Single-residue variants of a nanobody against HigA

The target was the bacterial addiction module antidote protein HigA, the antitoxin of a toxin-antitoxin pair. The site comprised two helical stretches and their adjoining loops, and the binder was a 124-residue nanobody.

Target sequence: MQMMAVHPGRILKRELTARSLSANQLALSLRLPSGRITDILNEKRGISPDTALRLARYFGNTARFWLDLQTAYELALAERENGARIAEEVKPSEAA

Starting nanobody sequence: QVQLQESGGGLVQPGGSLRLSCAASGFDLDEFFMSWVRQAPGEGREWVSDIIPEVGLTFYADSVKGRFTIARDNVKNTLYLLMDSLKSDDTAVYYCARSDGIRPPGSTSGYDHWGQGTQVTVSS

Predicted structure:
């Protein structure tokens, strides 16, 4: 199944909209620069482990949730951009 | 009107497989967090699996990891739970549930719509 290349900032933006929170309000609560939050929301910056921990604390979920979003995005992007080349260059192991 | 209708439950032997379906109407499945939640006789509700809006990333309770697969068909607007290697502990009513936001891990609160449920019985 091919995953879509959806940046985690898109999920964060949805959550902020649902809660009527601004990027600045979130940044203050996370004790992070507002520019970092804005860059994530605009899909210019990924979610680091430190940011994931802060988001998880704030939203009441897990850092793993945010990091899995980031990893899924990076993998989907890499597959889209390089997948055909990798499939041509690398043969599966016969040893299974 | 938002509606969720589960089907596909039944009686199965340990080690068997089932596919549950949840037909959605009144909204598009890929715009919401969709979950499977189950309730065994005499017990509280237990979160089973999530699929998140658009991106389709999936999450599972530890008790079902590697055995269950949540899937979404946006053309049919139907949510699935593919259950393999079923055990007697999986006996429960399985509910399809919708949420518009992030919920704490394992939480069974914060859903705005639920289906009627479908019974899964794994004979011992």
């Amino acid at each position: 199944m091919q995953m879509m290349a959806v940046h985690p900032g898109r999920i964060l933006k949805r959550e902020l909209t649902a809660r009527s929170l601004s990027a600045n309000q979130l940044a203050l609560s996370l004790r992070l620069p507002s520019g970092r939050i804005t860059d994530i929301l605009n899909e210019k910056r990924g979610i680091s482990p430190d940011t994931a921990l802060r988001l998880a604390r704030y939203f009441g979920n897990t850092a793993r949730f945010w990091l899995d979003l980031q990893t899924a995005y990076e993998l989907a992007l890499a597959e889209r951009e390089n997948g055909a080349r990798i499939a041509e260059e690398v043969k599966p192991s016969e040893a299974a | 009107q938002v509606q969720l209708q589960e089907s596909g439950g039944g009686l199965v032997q340990p080690g068997g497989s089932l596919r549950l379906s949840c037909a959605a109407s009144g909204f598009d499945l890929d715009e919401f967090f969709m979950s499977w939640v189950r309730q065994a006789p005499g017990e509280g509700r237990e979160w089973v699996s999530d699929i998140i809006p658009e991106v389709g990333l999936t999450f599972y309770a530890d008790s079902v990891k590697g055995r269950f697969t949540i899937a979404r068909d946006n053309v049919k607007n139907t949510l699935y739970l593919l259950m393999d290697s079923l055990k007697s502990d999986d006996t429960a009513v399985y509910y399809c549930a919708r949420s518009d936001g992030i919920r704490p891990p394992g939480s069974t609160s914060g859903y705005d719509h639920w289906g009627q449920g479908t019974q899964v019985t794994v004979s011992s």

Residues are numbered sequentially along each chain, not by an antibody scheme. One target helix carried the charged Arg10, Arg14 and Glu15, and the other carried Phe65, Trp66, Asp68 and Leu69. All structures and effects on binding were computed, and none was tested experimentally.

1. G101R left the nanobody a stronger predicted binder. In CDR3, Gly101 had only grazed target Glu15, whereas Arg101 lay against target Ala18 and hydrogen-bonded to its backbone. Binder Glu54 also gained a salt bridge with target Arg14. The long side chain probably helped by reaching a backbone group that glycine could not. The change was carried forward.

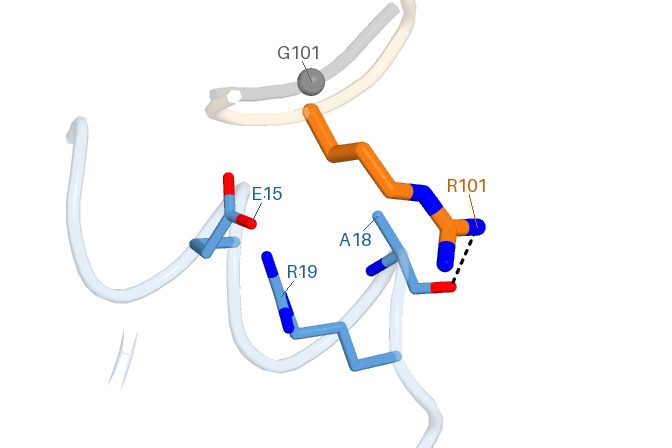
G101R, with the old residue in gray, the new side chain in orange and target Glu15, Ala18 and Arg19 in blue. The close-ups each come from a single predicted structure, whose polar contacts are dashed; only those that persist from model to model count as bonds in the text.

2. The F33Y substitution enhanced predicted affinity for the target. In CDR1, Phe33 had rested against target Phe65, while Tyr33 instead hydrogen-bonded to target Glu15. Binder Ile102 gained contact with target Phe59, and binder Glu54 lost its packing against target Arg10. The added hydroxyl likely suited a position between aromatic and acidic target residues. This change was also kept.

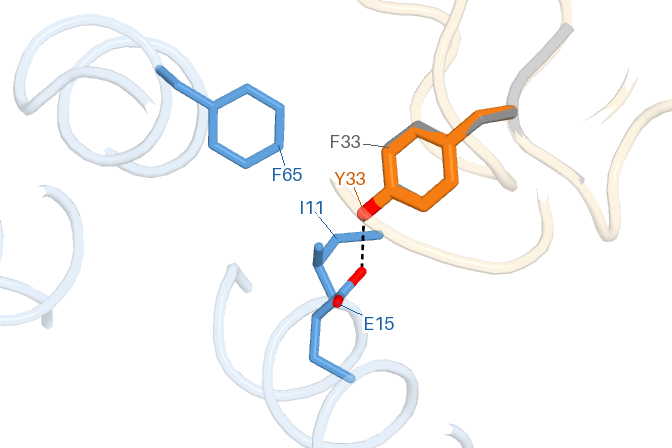
F33Y beside target Ile11, Glu15 and Phe65.

3. The I52R variant was predicted to be a far worse binder than the best design so far. Ile52, in CDR2, had contacted target Phe65 and Leu69. The arginine could not be placed reliably, so its contacts were unknown, although a charge would be expected to fit poorly against this hydrophobic pair. Ile52 was retained.

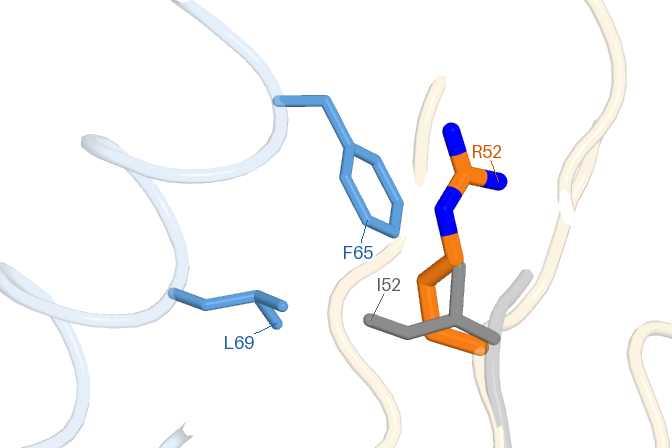
I52R beside target Phe65 and Leu69.

4. For R101T, the prediction was a large setback. Thr101 merely brushed target Glu15, Ala18 and Arg19, without the arginine's hydrogen bond. The salt bridge to target Arg14 passed from binder Glu54 to binder Asp100, binder Phe59 met target Asp68, and binder Lys65 approached the similarly charged target Arg64. Threonine was probably too short to hold Ala18, and Arg101 stayed.

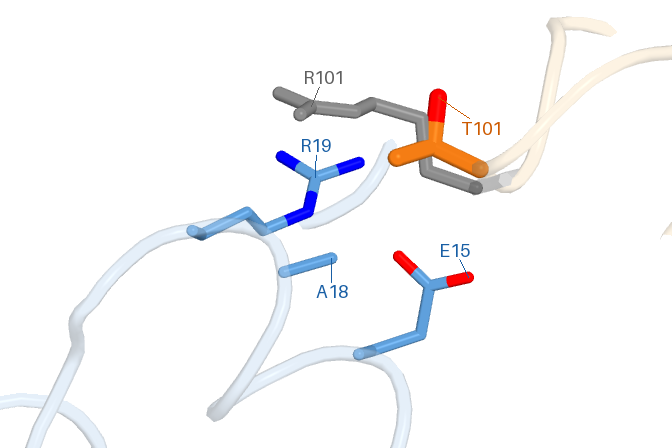
R101T with target Glu15, Ala18 and Arg19.

5. The I102M variant's computed affinity decreased sharply. Like Ile102 in CDR3, Met102 made a hydrogen bond from its backbone to target Glu15 and nestled among target Glu15, Phe59, Asn61, Phe65 and Trp66. The contacts therefore did not explain the loss. A flexible side chain may have filled this pocket less snugly than a branched one. The change was dropped.

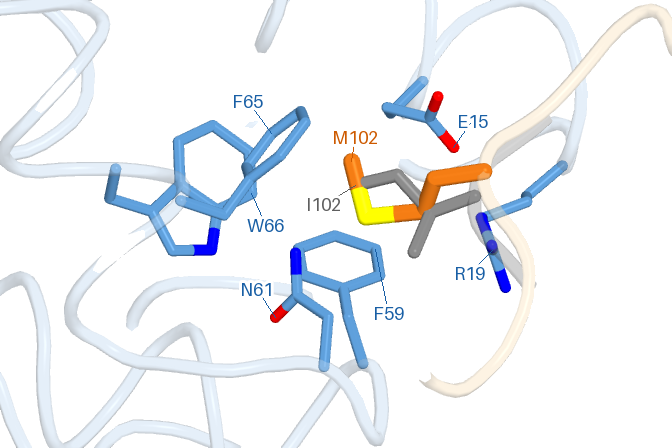
I102M among target Glu15, Phe59, Asn61, Phe65 and Trp66.

6. R101G left the nanobody a much weaker binder in the model. Restoring glycine removed the hydrogen bond and packing at target Ala18, leaving only a glancing contact with target Glu15, although binder Pro105 gained contact with target Thr62. The arginine thus appeared to matter with Tyr33 present as well, and it was kept.

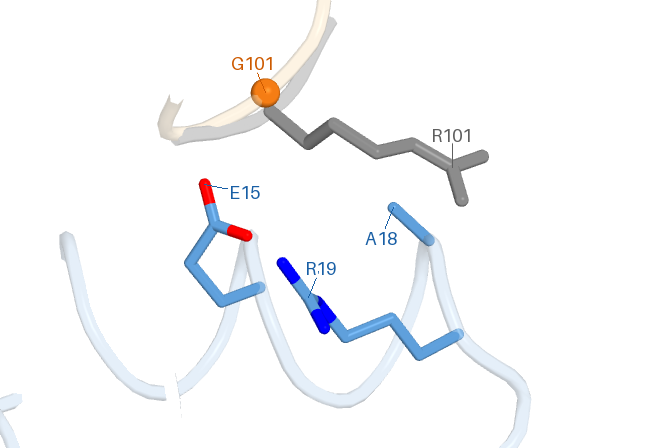
R101G near target Glu15, Ala18 and Arg19.

7. The P53V substitution improved predicted affinity. Pro53, in CDR2, had leaned on target Arg14, whereas Val53 made no persistent contact with the target. Its binder neighbor Glu54 regained packing against target Arg10. The valine's own contacts could not account for the gain, which may have come from letting the loop settle differently without proline. Val53 joined Tyr33 and Arg101 in the best design so far.

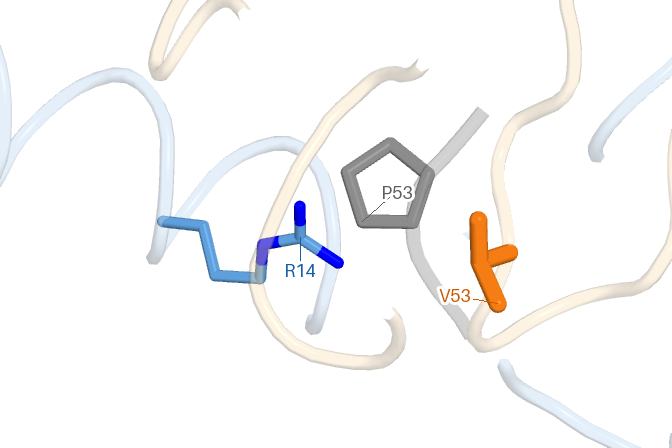
P53V next to target Arg14.

8. The L57F variant was modeled as a worse binder than the best design so far. Leu57, in CDR2, had touched target Met3, Asp68 and Leu69, and Phe57 exchanged Met3 for Ala72. Binder Tyr33 and Arg101 added packing against target Glu15 and Arg19, respectively, but binder Ile52 lost target Leu69. The ring may have been too bulky to preserve the local fit. Leu57 was retained.

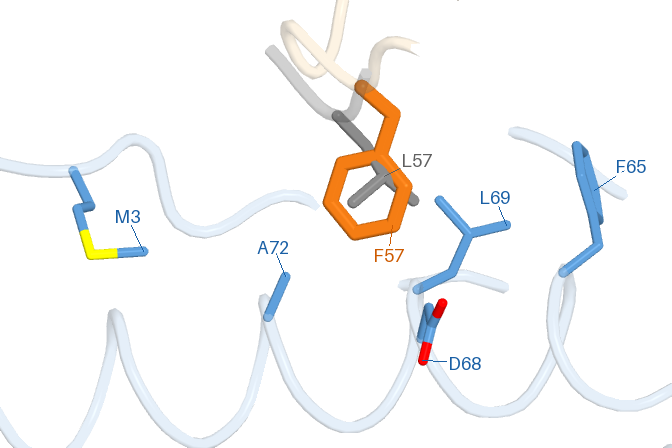
L57F with target Met3, Asp68, Leu69 and Ala72.

9. I102R amounted to a large predicted setback. Arg102 kept the backbone hydrogen bond to target Glu15 but no longer packed against that residue or target Trp66. Among other shifts, binder Arg101 approached the positive target Arg19, binder Glu31 lost its backbone hydrogen bond to target Arg14, and binder Ile52 lost target Leu69. A long, charged side chain probably suited the largely aromatic pocket poorly, and the change was not kept.

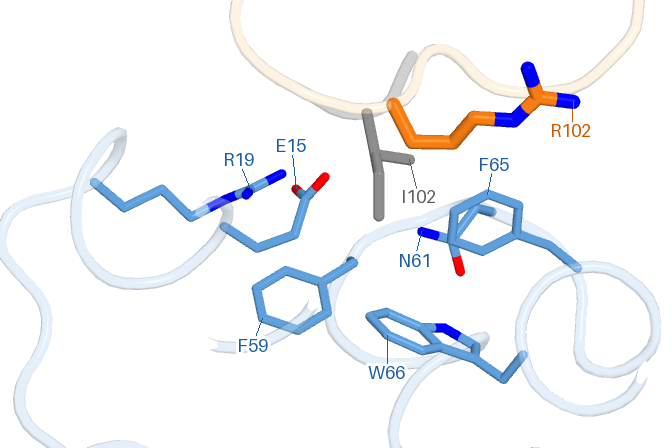
I102R among target Glu15, Arg19, Asn61, Phe65 and Trp66.

10. The L57R variant's predicted affinity decreased. Of the leucine's target partners, Arg57 kept Asp68 but gave up Met3 and Leu69, and binder Ile52 also parted from Leu69. No salt bridge to Asp68 appeared, so the charge seemingly offered little in return for the lost hydrophobic contact. Leu57 stayed.

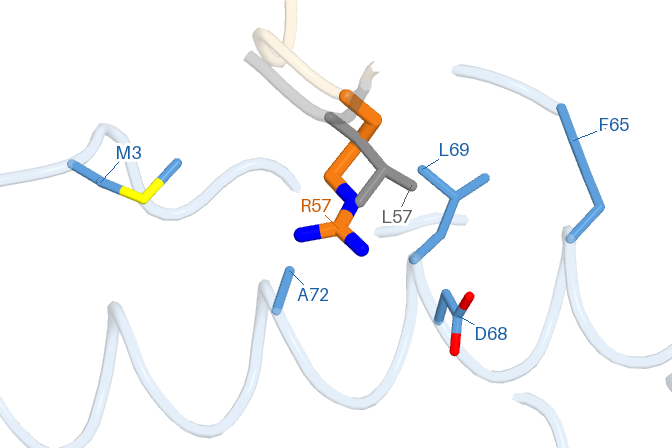
L57R beside target Met3, Asp68 and Leu69.

11. E54I left the nanobody about as good a predicted binder as before. Glu54, in CDR2, had lain against target Val6 and Arg10 and formed salt bridges with target Arg10 and Arg14. Ile54 only skimmed these residues and target Ile11. The salt bridges apparently gave little net benefit, perhaps because pairing charges costs them favorable interactions with water. The best design so far kept Glu54.

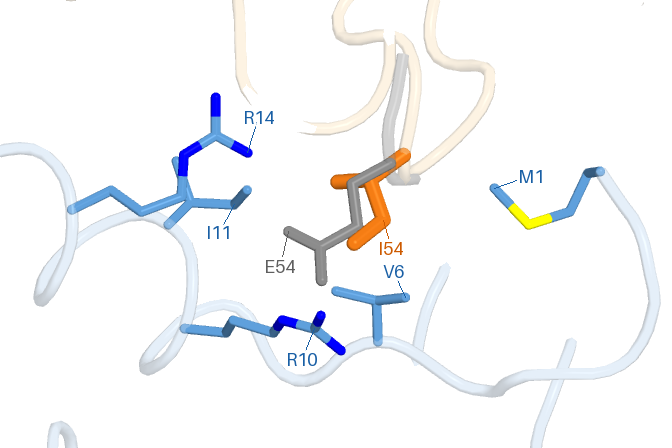
E54I with target Val6, Arg10, Ile11 and Arg14.

12. The I102Y substitution greatly reduced computed affinity. Tyr102 preserved the backbone hydrogen bond to target Glu15 and contact with target Asn61 and Phe65, but lost packing against Glu15 and target Trp66. Elsewhere, binder Arg101 drew close to the like charge of target Arg19, and binder Ile52 lost target Leu69. The pocket was probably too tight for the ring, despite its aromatic lining. The change was dropped.

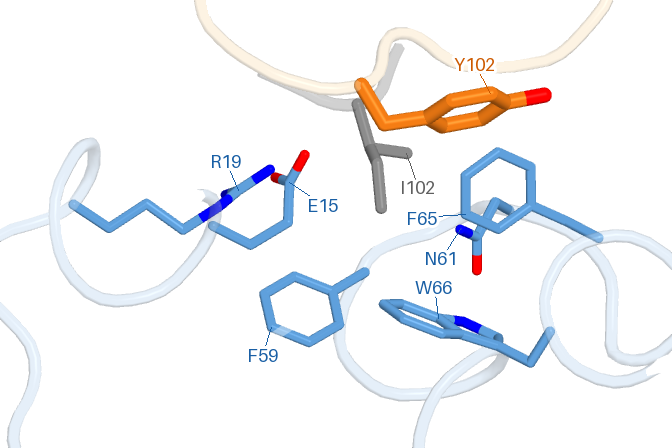
I102Y among target Glu15, Arg19, Asn61, Phe65 and Trp66.

13. The I102H variant was predicted to bind far worse than the best design so far. His102 kept the backbone bond to target Glu15 and added a hydrogen bond to target Asn61, but its packing shrank to target Phe65 alone. Binder Tyr33 gained packing against Glu15 and Phe65, while binder Pro105 lost Asn61 and binder Arg101 neared target Arg19. The new polar bond seemingly could not replace nonpolar filling of the pocket, and Ile102 was retained.

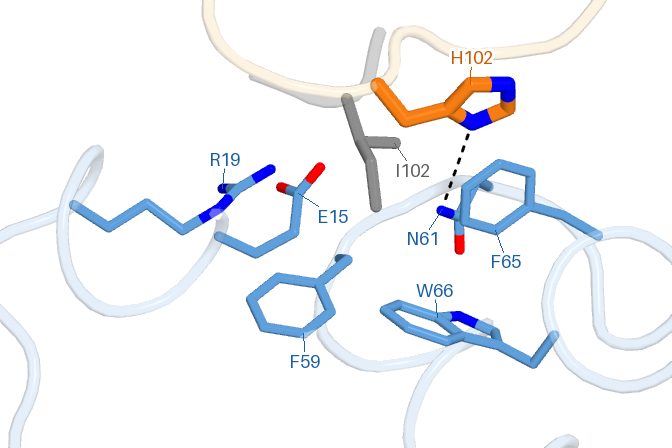
I102H with target Glu15, Asn61, Phe65 and Trp66.

14. For Y33M, the computed result was a setback. Met33 rested against target Phe65, as the starting phenylalanine had, and lacked the tyrosine's hydrogen bond to target Glu15. Binder Ile52 again lost target Leu69. The result supported the inference that the hydroxyl was useful here, and Tyr33 stayed.

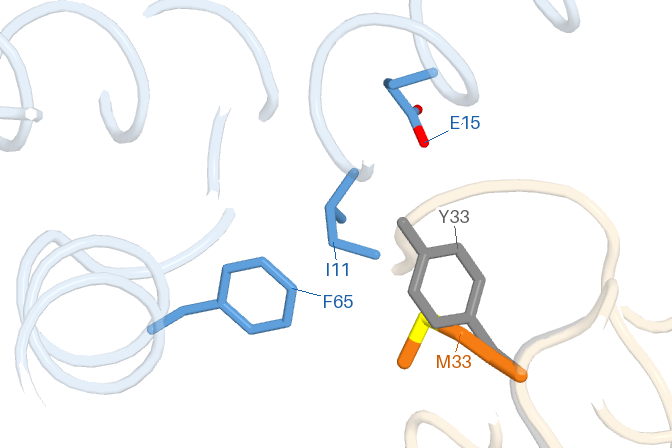
Y33M beside target Ile11, Glu15 and Phe65.

15. The R101A variant's modeled affinity decreased. Ala101 made only marginal contact with target Glu15 and did not engage target Ala18. As with threonine and glycine, the likely cause was insufficient reach. Arg101 was kept.

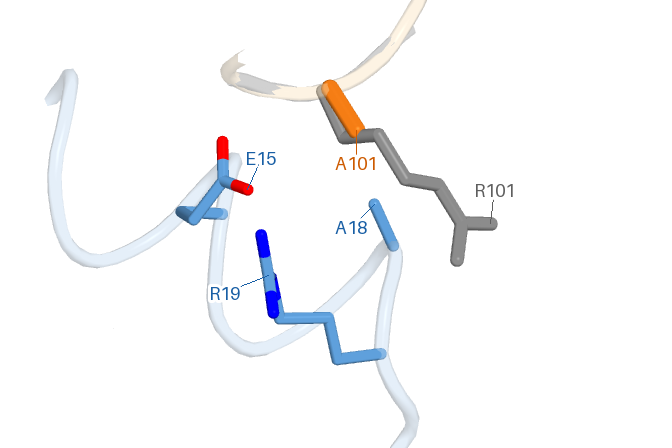
R101A near target Glu15, Ala18 and Arg19.

16. V55L left the nanobody a much weaker predicted binder. Val55, in CDR2, had formed a backbone-to-backbone hydrogen bond with target Met4 and fitted against target Val6, Ile11 and Leu69. Leu55 kept only Val6 and Ile11, and binder Ile52 also lost Leu69. The longer side chain may have pushed the loop away from the target backbone. Val55 was retained.

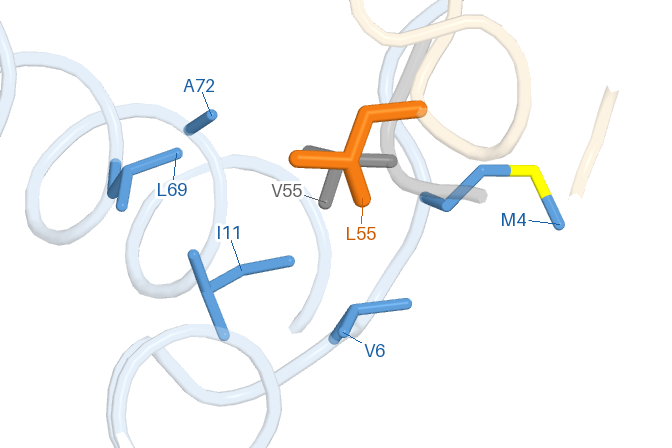
V55L with target Met4, Val6, Ile11 and Leu69.

17. The I102L substitution reduced predicted affinity. Leu102 kept the contacts with target Glu15, Phe65 and Trp66, exchanged target Asn61 for target Phe59, and added a hydrogen bond from its backbone to target Arg19. Binder Ile52 lost target Leu69. The penalty was milder than for the other replacements here, suggesting that the pocket preferred a branched aliphatic residue and was sensitive to where the branch lay. Ile102 stayed.

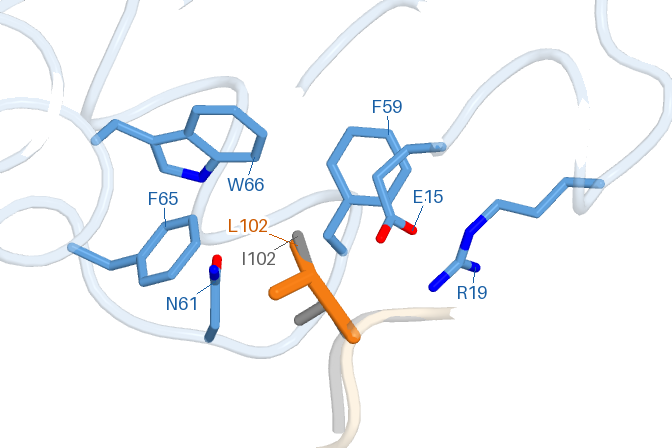
I102L among target Glu15, Arg19, Phe59, Asn61, Phe65 and Trp66.

18. The Y33R variant was computed to be a far worse binder than the best design so far. Arg33 replaced the hydrogen bond to target Glu15 with a salt bridge, but sat close to target Arg14. Among other shifts, binder Glu54 lost its salt bridge and packing with target Arg10, binder Ile52 lost target Leu69, and binder Arg101 approached target Arg19. Repulsion and disturbed neighboring contacts probably outweighed the new ion pair. The change was not kept.

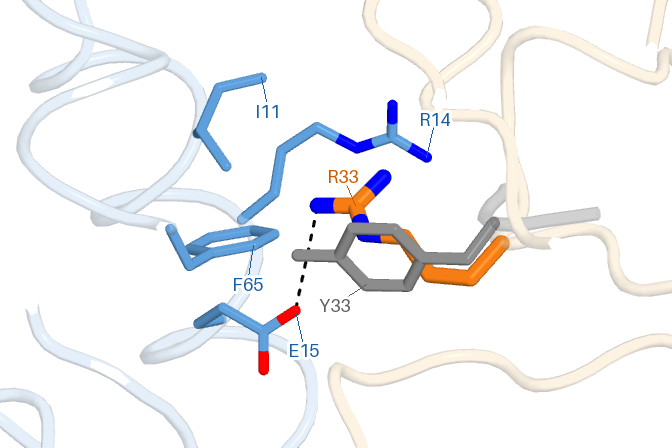
Y33R beside target Ile11, Arg14, Glu15 and Phe65.

The best design overall was F33Y/P53V/G101R. It was predicted to bind far better than the starting nanobody, and its interface was modeled with confidence.

Final nanobody sequence: QVQLQESGGGLVQPGGSLRLSCAASGFDLDEFYMSWVRQAPGEGREWVSDIIVEVGLTFYADSVKGRFTIARDNVKNTLYLLMDSLKSDDTAVYYCARSDRIRPPGSTSGYDHWGQGTQVTVSS

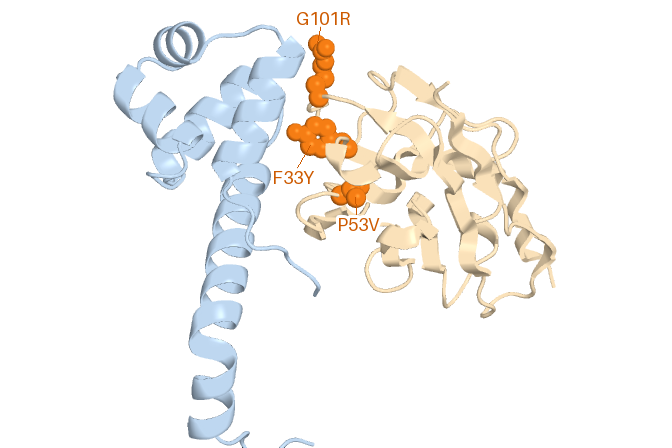
The final complex, with HigA in pale blue, the nanobody in pale orange and the side chains changed by F33Y/P53V/G101R as orange spheres.

The predictions favored a binder with closely fitted aliphatic side chains at the center of the interface. These were Ile102 against target Phe65 and Trp66, Ile52 and Leu57 around target Leu69, and a compact Val55 whose backbone paired with target Met4. Around them, the predictions favored two hydrogen-bonding side chains: tyrosine at binder position 33 for target Glu15, and arginine at 101, long enough to reach the backbone of target Ala18. Valine was preferred to proline at binder position 53, while position 54 accepted isoleucine about as well as glutamate.

The predictions disfavored short residues at binder position 101, larger ones at 55 and 57, and every tested replacement of Ile102, even the conservative ones. They also disfavored arginine at binder positions 33, 52, 57 and 102, where its charge would face hydrophobic surface or the target's own arginines.